Target, a DUF2604 domain-containing protein from Brevundimonas: MSPQKPDDPSKGPKDKPPNKITITVIYNGAPMPLEVSVNQALQAVLQDALQLFGIGAGPLLFNEAGQELALNQSVKDAGLVEGSRVLLRPRAVAGGVPCG

Starting nanobody, numbered sequentially rather than by an antibody scheme: QVKLQQSGGGLVQPGGSLRLSCAASESVSSILVMGWYRQAPGNQRELVATIADNGGILYADSVKGRFTISRDNAKNTVYLQMNNLEPGDTAVYYCNLRRQRRGSGFDDYWGQGTQVTVSS

This is the structural model for those sequences.
Amino acid sequence: MSPQKPDDPSKGPKDKPPNKITITVIYNGAPMPLEVSVNQALQAVLQDALQLFGIGAGPLLFNEAGQELALNQSVKDAGLVEGSRVLLRPRAVAGGVPCG
Amino acid sequence: QVKLQQSGGGLVQPGGSLRLSCAASESVSSILVMGWYRQAPGNQRELVATIADNGGILYADSVKGRFTISRDNAKNTVYLQMNNLEPGDTAVYYCNLRRQRRGSGFDDYWGQGTQVTVSS
């Protein structure tokens, strides 16, 4: 029997300001939630996003305005907040229409 | 070990309906995304439908309007109602439940698959 204890008797917000937020990552139109730390580098966010969708390296992160997000900045520095949407897609598609 | 119990599937005539269910065999404290994927012989596994804990739903274009995904979070169960089935829906269907670990990475739970065959 694993040691199991209830973390709390209610599911309200944590006792301290959260350093974690939930963003929505969109790949090929599929929105999926991802919990990230506001101090987390976007390189690590990208790795989690790739794993979330079960895809290999290649895609990058973009904001809803279509701007590529630099991977060496933090979630906070990128301006991402609770509920932010980011796009996971390759930089520029040359010569083809993606299927799928 | 968490196991997924898939139910449903089988042989059906074109235009028919099937309902798939997939439940975790034991309690899982949080499930971010539940979904259904399918694989026909000679093809890669492809997404059919997903439903996230934030309410986001995505359907593959080929099933929109015919399939409906839903989830029961208390039971860690995902359902796929498949209506108006076509021969092109013939495949092995796999359920997936995905949970984000406290550290980094994800735990994936896959069903063993069930055959859906649409044939007259």
């Amino acid at each position: 029997m694993s040691p199991q204890k209830p973390d709390d008797p209610s599911k309200g917000p944590k006792d301290k300001p959260p350093n974690k937020i939930t963003i929505t990552v969109i790949y090929n139109g599929a929105p999926m939630p991802l919990e990230v730390s506001v101090n987390q580098a976007l390189q690590a966010v990208l790795q989690d996003a790739l794993q979330l969708f079960g895809i290999g390296a290649g895609p990058l992160l973009f904001n809803e305005a279509g701007q590529e997000l630099a991977l060496n900045q933090s979630v906070k520095d990128a301006g991402l907040v609770e509920g932010s949407r980011v796009l996971l897609r390759p930089r520029a598609v040359a010569g083809g229409v993606p299927c799928g | 070990q968490v196991k997924l119990q898939q139910s449903g599937g089988g042989l059906v005539q074109p235009g028919g309906s099937l309902r798939l269910s997939c439940a975790a065999s034991e309690s899982v404290s949080s499930i971010l995304v539940m979904g259904w994927y399918r694989q026909a012989p000679g093809n890669q596994r492809e997404l059919v439908a997903t439903i996230a804990d934030n309410g986001g739903i995505l359907y593959a274009d080929s099933v929109k309007g015919r399939f409906t995904i839903s989830r029961d979070n208390a039971k860690n169960t995902v359902y796929l109602q498949m209506n108006n089935l076509e021969p092109g829906d013939t495949a092995v269907y796999y359920c997936n439940l995905r949970r984000q670990r406290r550290g980094s990475g994800f735990d994936d739970y896959w069903g063993q698959g069930t055959q859906v065959t649409v044939s007259s």

The target site combines a largely hydrophobic strand, Ala30 to Glu35, with a helix bearing Asp48, Gln51, Leu52 and Phe53. Initially, the binder's CDR1 and CDR2 loops lie against the strand, while CDR3 reaches both strand and helix. Every structure and outcome here is computed, with nothing measured in a lab. Each round modifies the parent, the best design so far.

## Round 1: R99S

Problem: What does the replacement R99S do in CDR3?

Solution: It underperforms in silico and is dropped. Binder Arg99 has no stable contact with the target, yet the serine variant cannot be placed reliably. The contacts do not explain this.

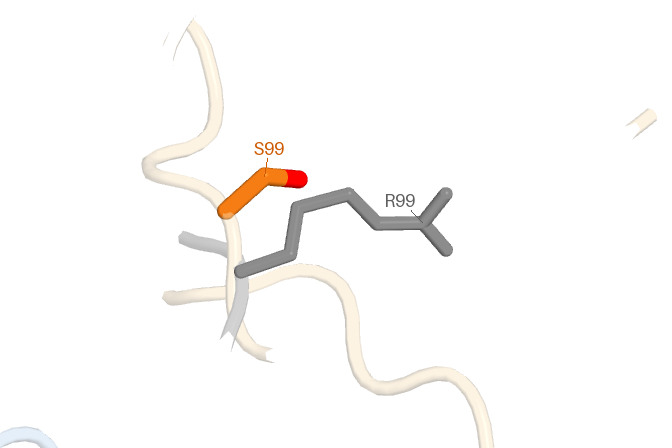
R99S with no target residue near enough to draw; close-ups show old side chains in gray, new ones in orange and target residues in blue. Dashes in these pictures mark polar contacts in a single prediction; the description keeps to bonds found in a majority of the models.

## Round 2: R98V

Problem: How does R98V, next door in CDR3, fare?

Solution: It is predicted to diminish binding, so the parent stays. Binder Arg98 hydrogen-bonds to the backbone of target Gln51 and Leu52 and rests against Leu52. Valine cannot donate such bonds, a likely cause, though the variant's pose is uncertain.

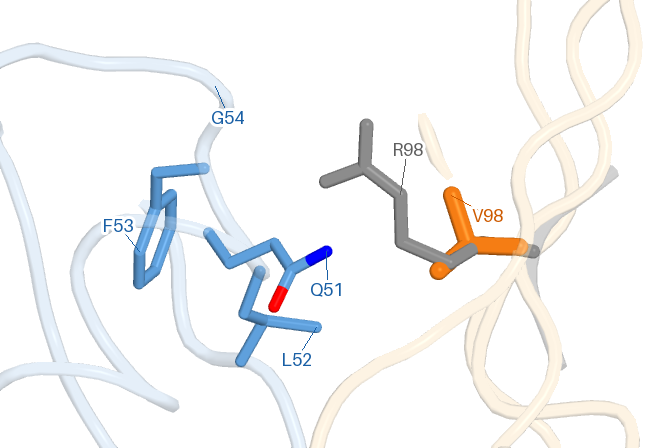
R98V laid onto the parent's pose, beside target Gln51, Leu52, Phe53 and Gly54.

## Round 3: R98Q

Problem: What about a polar replacement there, R98Q?

Solution: The variant underperforms in silico and is set aside. It too lacks a dependable pose. Glutamine can donate hydrogen bonds but is shorter and neutral, so arginine's reach and charge may be what suit the backbone carbonyls at the target helix's end.

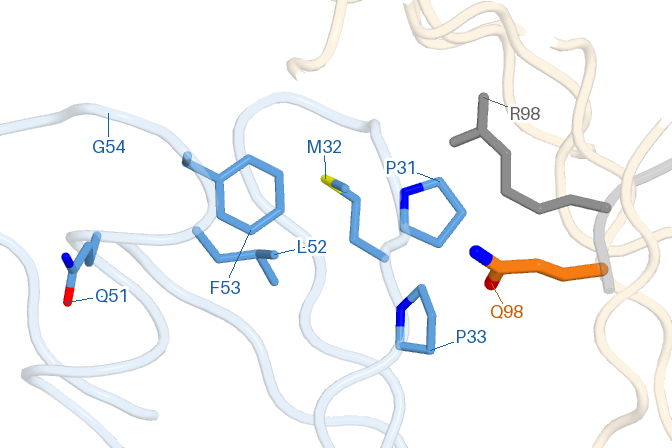
R98Q near target Pro31 to Pro33 and Gln51 to Gly54.

## Round 4: T50I

Problem: What follows from T50I in CDR2?

Solution: This design outperforms in silico and becomes the parent. Binder Thr50 only grazes target Met32, whereas isoleucine nestles against both Met32 and Phe53. Trading a hydroxyl for a longer hydrocarbon branch probably suits this greasy patch between strand and helix.

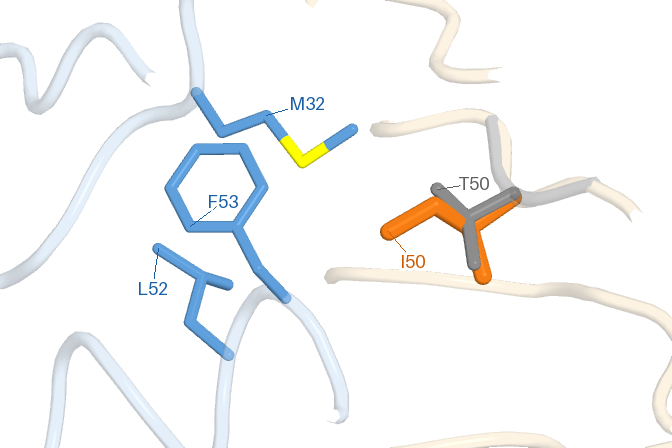
T50I, with the old binder laid onto the new pose, beside target Met32, Leu52 and Phe53.

## Round 5: G56Y

Problem: How does CDR2 respond to G56Y?

Solution: Predicted binding diminishes, and glycine stays. Binder Gly56 skims target Pro31 and Met32, while tyrosine lies against Ala30 and Pro31. Binder Tyr37 and Arg98 gain packing with target Gly54 and Gln51 respectively, but binder Leu32 leaves target Leu52. Added contact is not enough, perhaps because this loop needs glycine's backbone freedom.

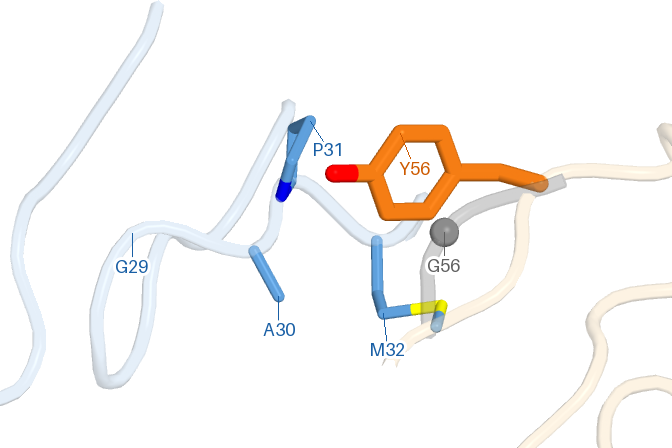
G56Y beside target Gly29, Ala30, Pro31 and Met32.

## Round 6: D53T and R102S

Problem: What happens when D53T in CDR2 accompanies R102S in CDR3?

Solution: The pair outperforms in silico by a wide margin, and both are carried forward. Before and after, binder position 53 merely brushes target Pro33, and position 102 brushes target Lys20.

The differences lie elsewhere. Binder Leu32 releases target Pro33 and Leu52, and binder Ile31 takes over at Pro33. Relative to the parent, binder Val33 gains packing on target Met32, and binder Arg98 gains a hydrogen bond to target Leu52's backbone. Removing charges near a nonpolar proline and a positive lysine may let the loops settle, but neither replacement can be credited alone.

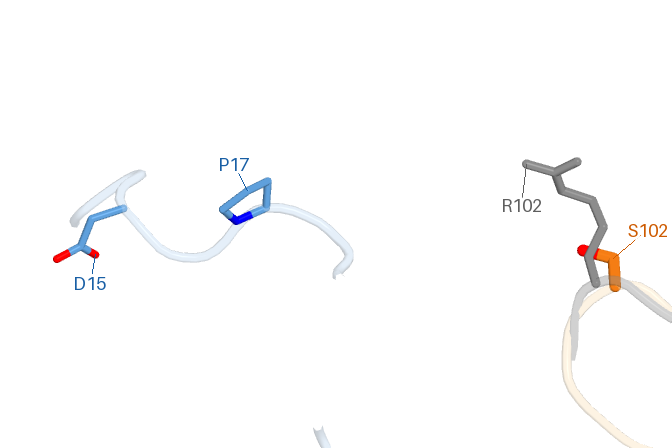
R102S with target Asp15 and Pro17.

## Round 7: R99S

Problem: How does R99S behave in this new parent?

Solution: Again it underperforms in silico, and arginine is retained. Neither side chain holds a lasting target contact. However, binder Ile31 and Val33 lose their packing on target Pro33 and Met32, and binder Phe106 loses its backbone hydrogen bond to target Gln51. Together with round 1, this suggests Arg99 supports the loops indirectly.

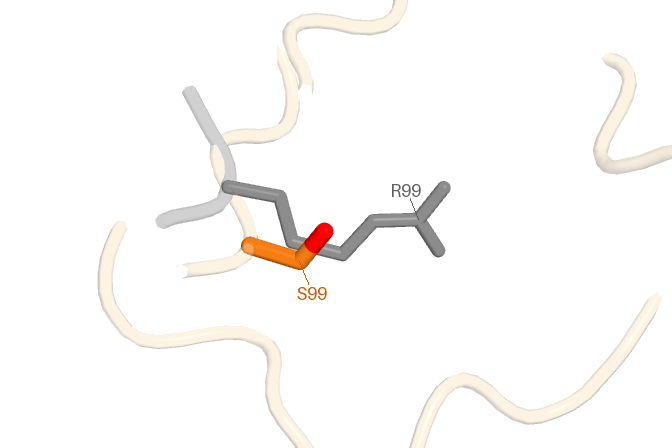
R99S, with no target residue close enough to show.

## Round 8: V33Y

Problem: What is the effect of V33Y in CDR1?

Solution: It is predicted to diminish binding sharply and is discarded. Binder Val33 fits against target Met32 and Leu52. Tyrosine may be too bulky for that hydrophobic space, though no trustworthy pose emerges to check this.

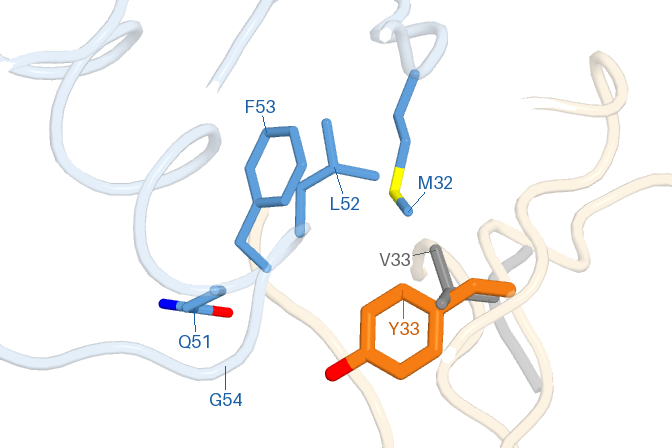
V33Y laid onto the parent's pose, near target Met32 and Gln51 to Gly54.

## Round 9: G56H

Problem: How does G56H in CDR2 compare with the parent?

Solution: It underperforms heavily in silico, so glycine remains. Histidine presses on target Pro31, which glycine only skims. CDR1 also shifts: binder Leu32 returns to target Pro33 and Leu52, while binder Ile31 and Val33 lose target Pro33 and Met32. As with tyrosine, a ring here seems to disturb how the binder sits.

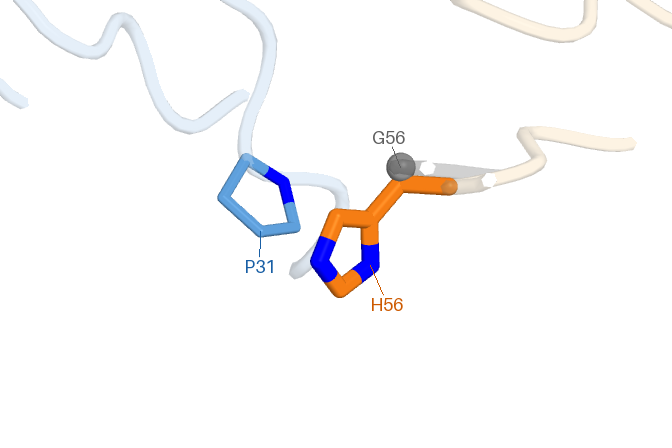
G56H beside target Pro31.

## Round 10: S102W and F106Y

Problem: What do S102W and F106Y do together in CDR3?

Solution: Predicted binding diminishes greatly, and neither is kept. Binder Ser102 brushes target Lys20, whereas tryptophan leans on target Pro17. Binder Phe106 packs against target Leu34, Asp48, Gln51 and Leu52, with a backbone hydrogen bond to Gln51; tyrosine keeps only Leu34.

Binder Ala52 gains target Pro33, but the hydrogen bonds from binder Arg98 to target Leu52 and from binder Ser104 to target Asp48 disappear. Either the added hydroxyl or the bulky tryptophan could be prying CDR3 off the helix.

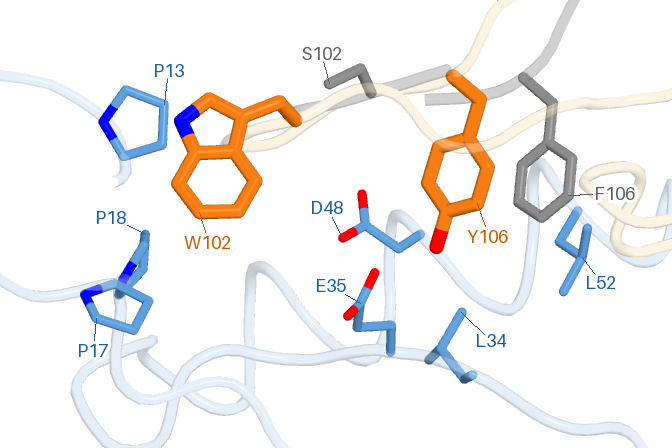
F106Y and S102W with target residues including Pro17, Leu34, Asp48 and Leu52.

## Round 11: V33S and I50L

Problem: What results from V33S in CDR1 plus I50L in CDR2?

Solution: The variant falls far below the parent, underperforming in silico, and is dropped. Serine gives up valine's contacts with target Met32 and Leu52, while leucine keeps target Met32 but misses Phe53. Binder Leu32 moves onto target Pro33 and Leu52, binder Ile31 leaves Pro33, and binder Phe106 loses its bond to target Gln51. Both replacements thin the hydrophobic packing, so either could be responsible.

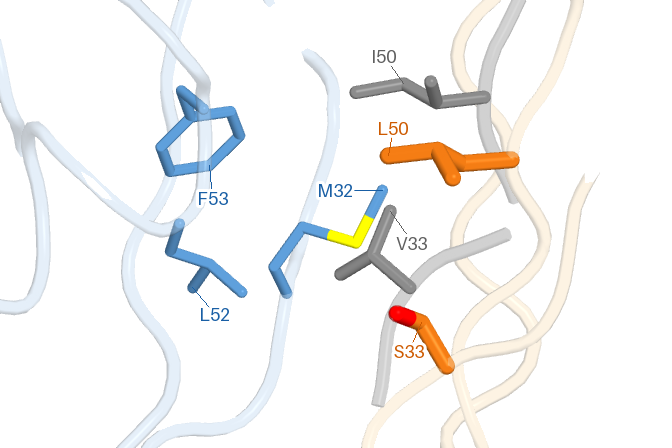
I50L and V33S beside target Met32, Leu52 and Phe53.

## Round 12: L32N

Problem: What does L32N do in CDR1?

Solution: It is predicted to boost binding and joins the parent. Neither leucine nor asparagine makes a persistent target contact here, so contacts offer no explanation. A polar residue may be more comfortable facing solvent, or may discourage the alternative arrangement in which binder Leu32 displaces Ile31.

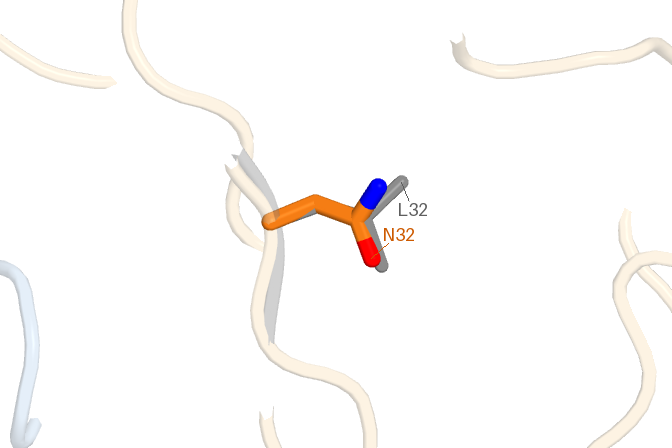
L32N, with the old binder laid onto the new pose and no target residue within drawing range.

## Round 13: I57L

Problem: How does the isomeric replacement I57L fare in CDR2?

Solution: It underperforms markedly in silico, leaving the parent unchanged. Both side chains make only glancing contact with target Ala30 and Met32, so the contacts do not account for the drop.

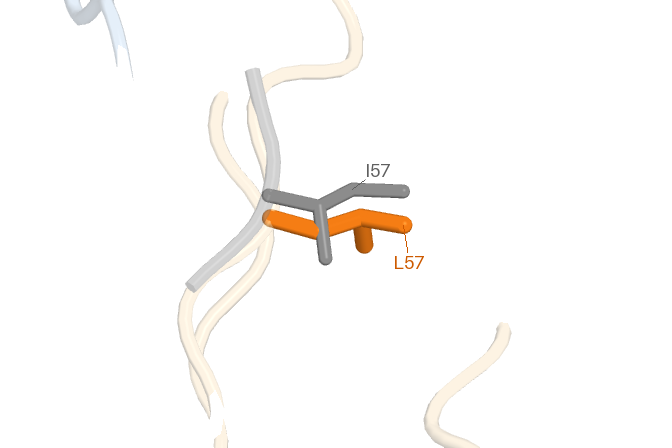
I57L, with no target residue near enough to appear.

## Round 14: I50V and Q100T

Problem: What comes of I50V in CDR2 with Q100T in CDR3?

Solution: The pair is predicted to diminish binding steeply and is rejected. Valine loses target Phe53 and hardly reaches Met32. Binder Gln100 packs against target Glu35 and hydrogen-bonds to its backbone, whereas threonine only grazes Leu34 and Glu35. Binder Ala52 gains target Pro33, but binder Arg98 and Phe106 lose their bonds to target Leu52 and Gln51. Both new side chains appear too short, though their effects cannot be separated.

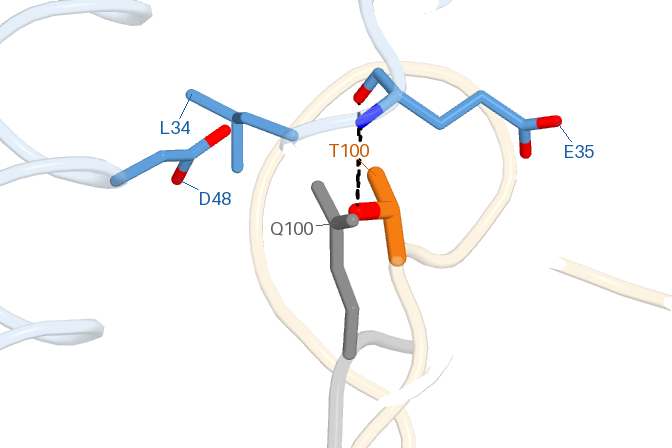
Q100T beside target Leu34, Glu35 and Asp48.

## Round 15: I31M and L58F

Problem: How do I31M in CDR1 and L58F in CDR2 perform together?

Solution: They underperform substantially in silico, and neither is adopted. Binder Ile31 spans target Pro33, Leu34 and Glu35, while methionine holds only Pro33. Phenylalanine keeps leucine's contacts with target Tyr27 and Ala30 and adds Phe53. Binder Ala52 gains target Pro33, but binder Asn54 loses its hydrogen bond to target Pro31's backbone. The weakened hold on the strand may outweigh the new aromatic contact, though neither replacement is tested alone.

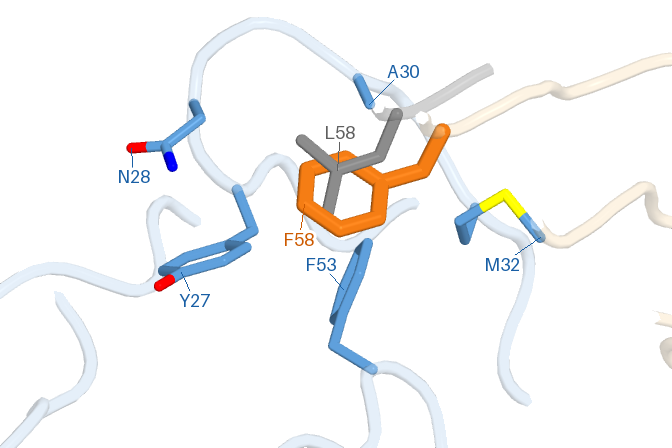
L58F among target Tyr27, Asn28, Ala30, Met32 and Phe53.

## Round 16: I57M

Problem: What does I57M do in CDR2?

Solution: It performs on a par with the parent in silico, and isoleucine stays. Methionine, like isoleucine and leucine, just skirts target Ala30 and Met32. Its flexible chain may adapt where leucine's fork cannot, but the contacts do not distinguish them.

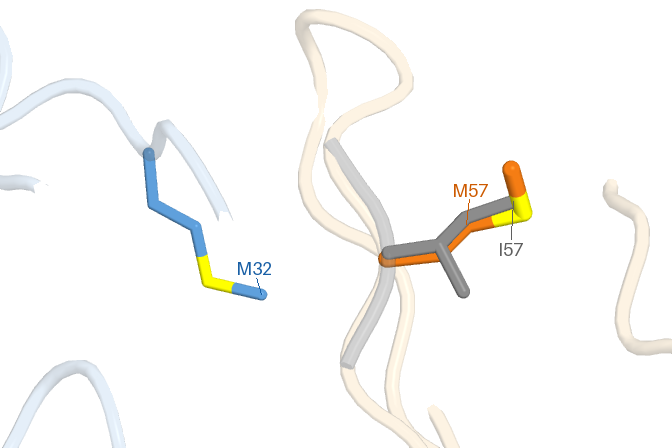
I57M beside target Met32.

## The resulting design

The best design overall comes from round 12 and carries L32N, T50I, D53T and R102S. It far outperforms the starting nanobody in silico, with a confidently predicted interface.

Final sequence: QVKLQQSGGGLVQPGGSLRLSCAASESVSSINVMGWYRQAPGNQRELVAIIATNGGILYADSVKGRFTISRDNAKNTVYLQMNNLEPGDTAVYYCNLRRQRSGSGFDDYWGQGTQVTVSS

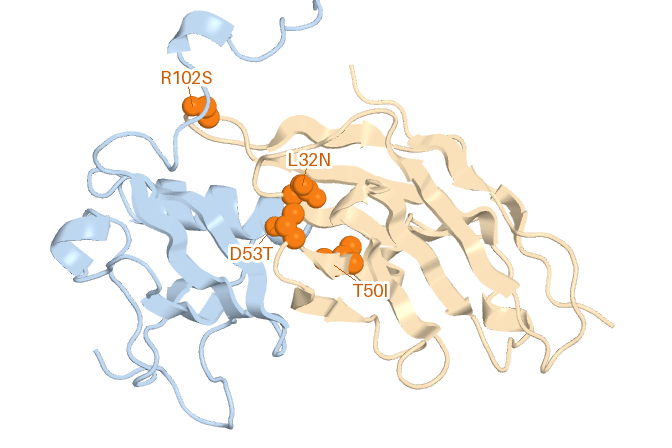
The whole final complex, with the target pale blue, the binder pale orange and side chains that differ from the start as orange spheres.

## What this target wants

The predictions favor closely fitting aliphatic side chains against the target's hydrophobic surface. Binder Val33 and Ile50 cover target Met32, Leu52 and Phe53, binder Ile31 lies along target Pro33 to Glu35, and binder Leu58 meets target Tyr27 and Ala30.

They also favor polar groups that reach the target backbone: binder Arg98 to Gln51 and Leu52, Gln100 to Glu35, and Asn54 to Pro31. Binder Phe106 bridges strand and helix, while binder Ser104 and the Gly105 backbone hydrogen-bond to target Asp48. At the binder's margins, the preferred residues are Asn32, Arg99, and the small neutral pair Thr53 and Ser102.

The predictions disfavor rings at binder position 56, tyrosine at 33, leucine at 57, and shortening Arg98 or Arg99. V33S, I50L, I50V, Q100T, S102W, F106Y, I31M and L58F also warrant caution, although each underperforms only as part of a pair.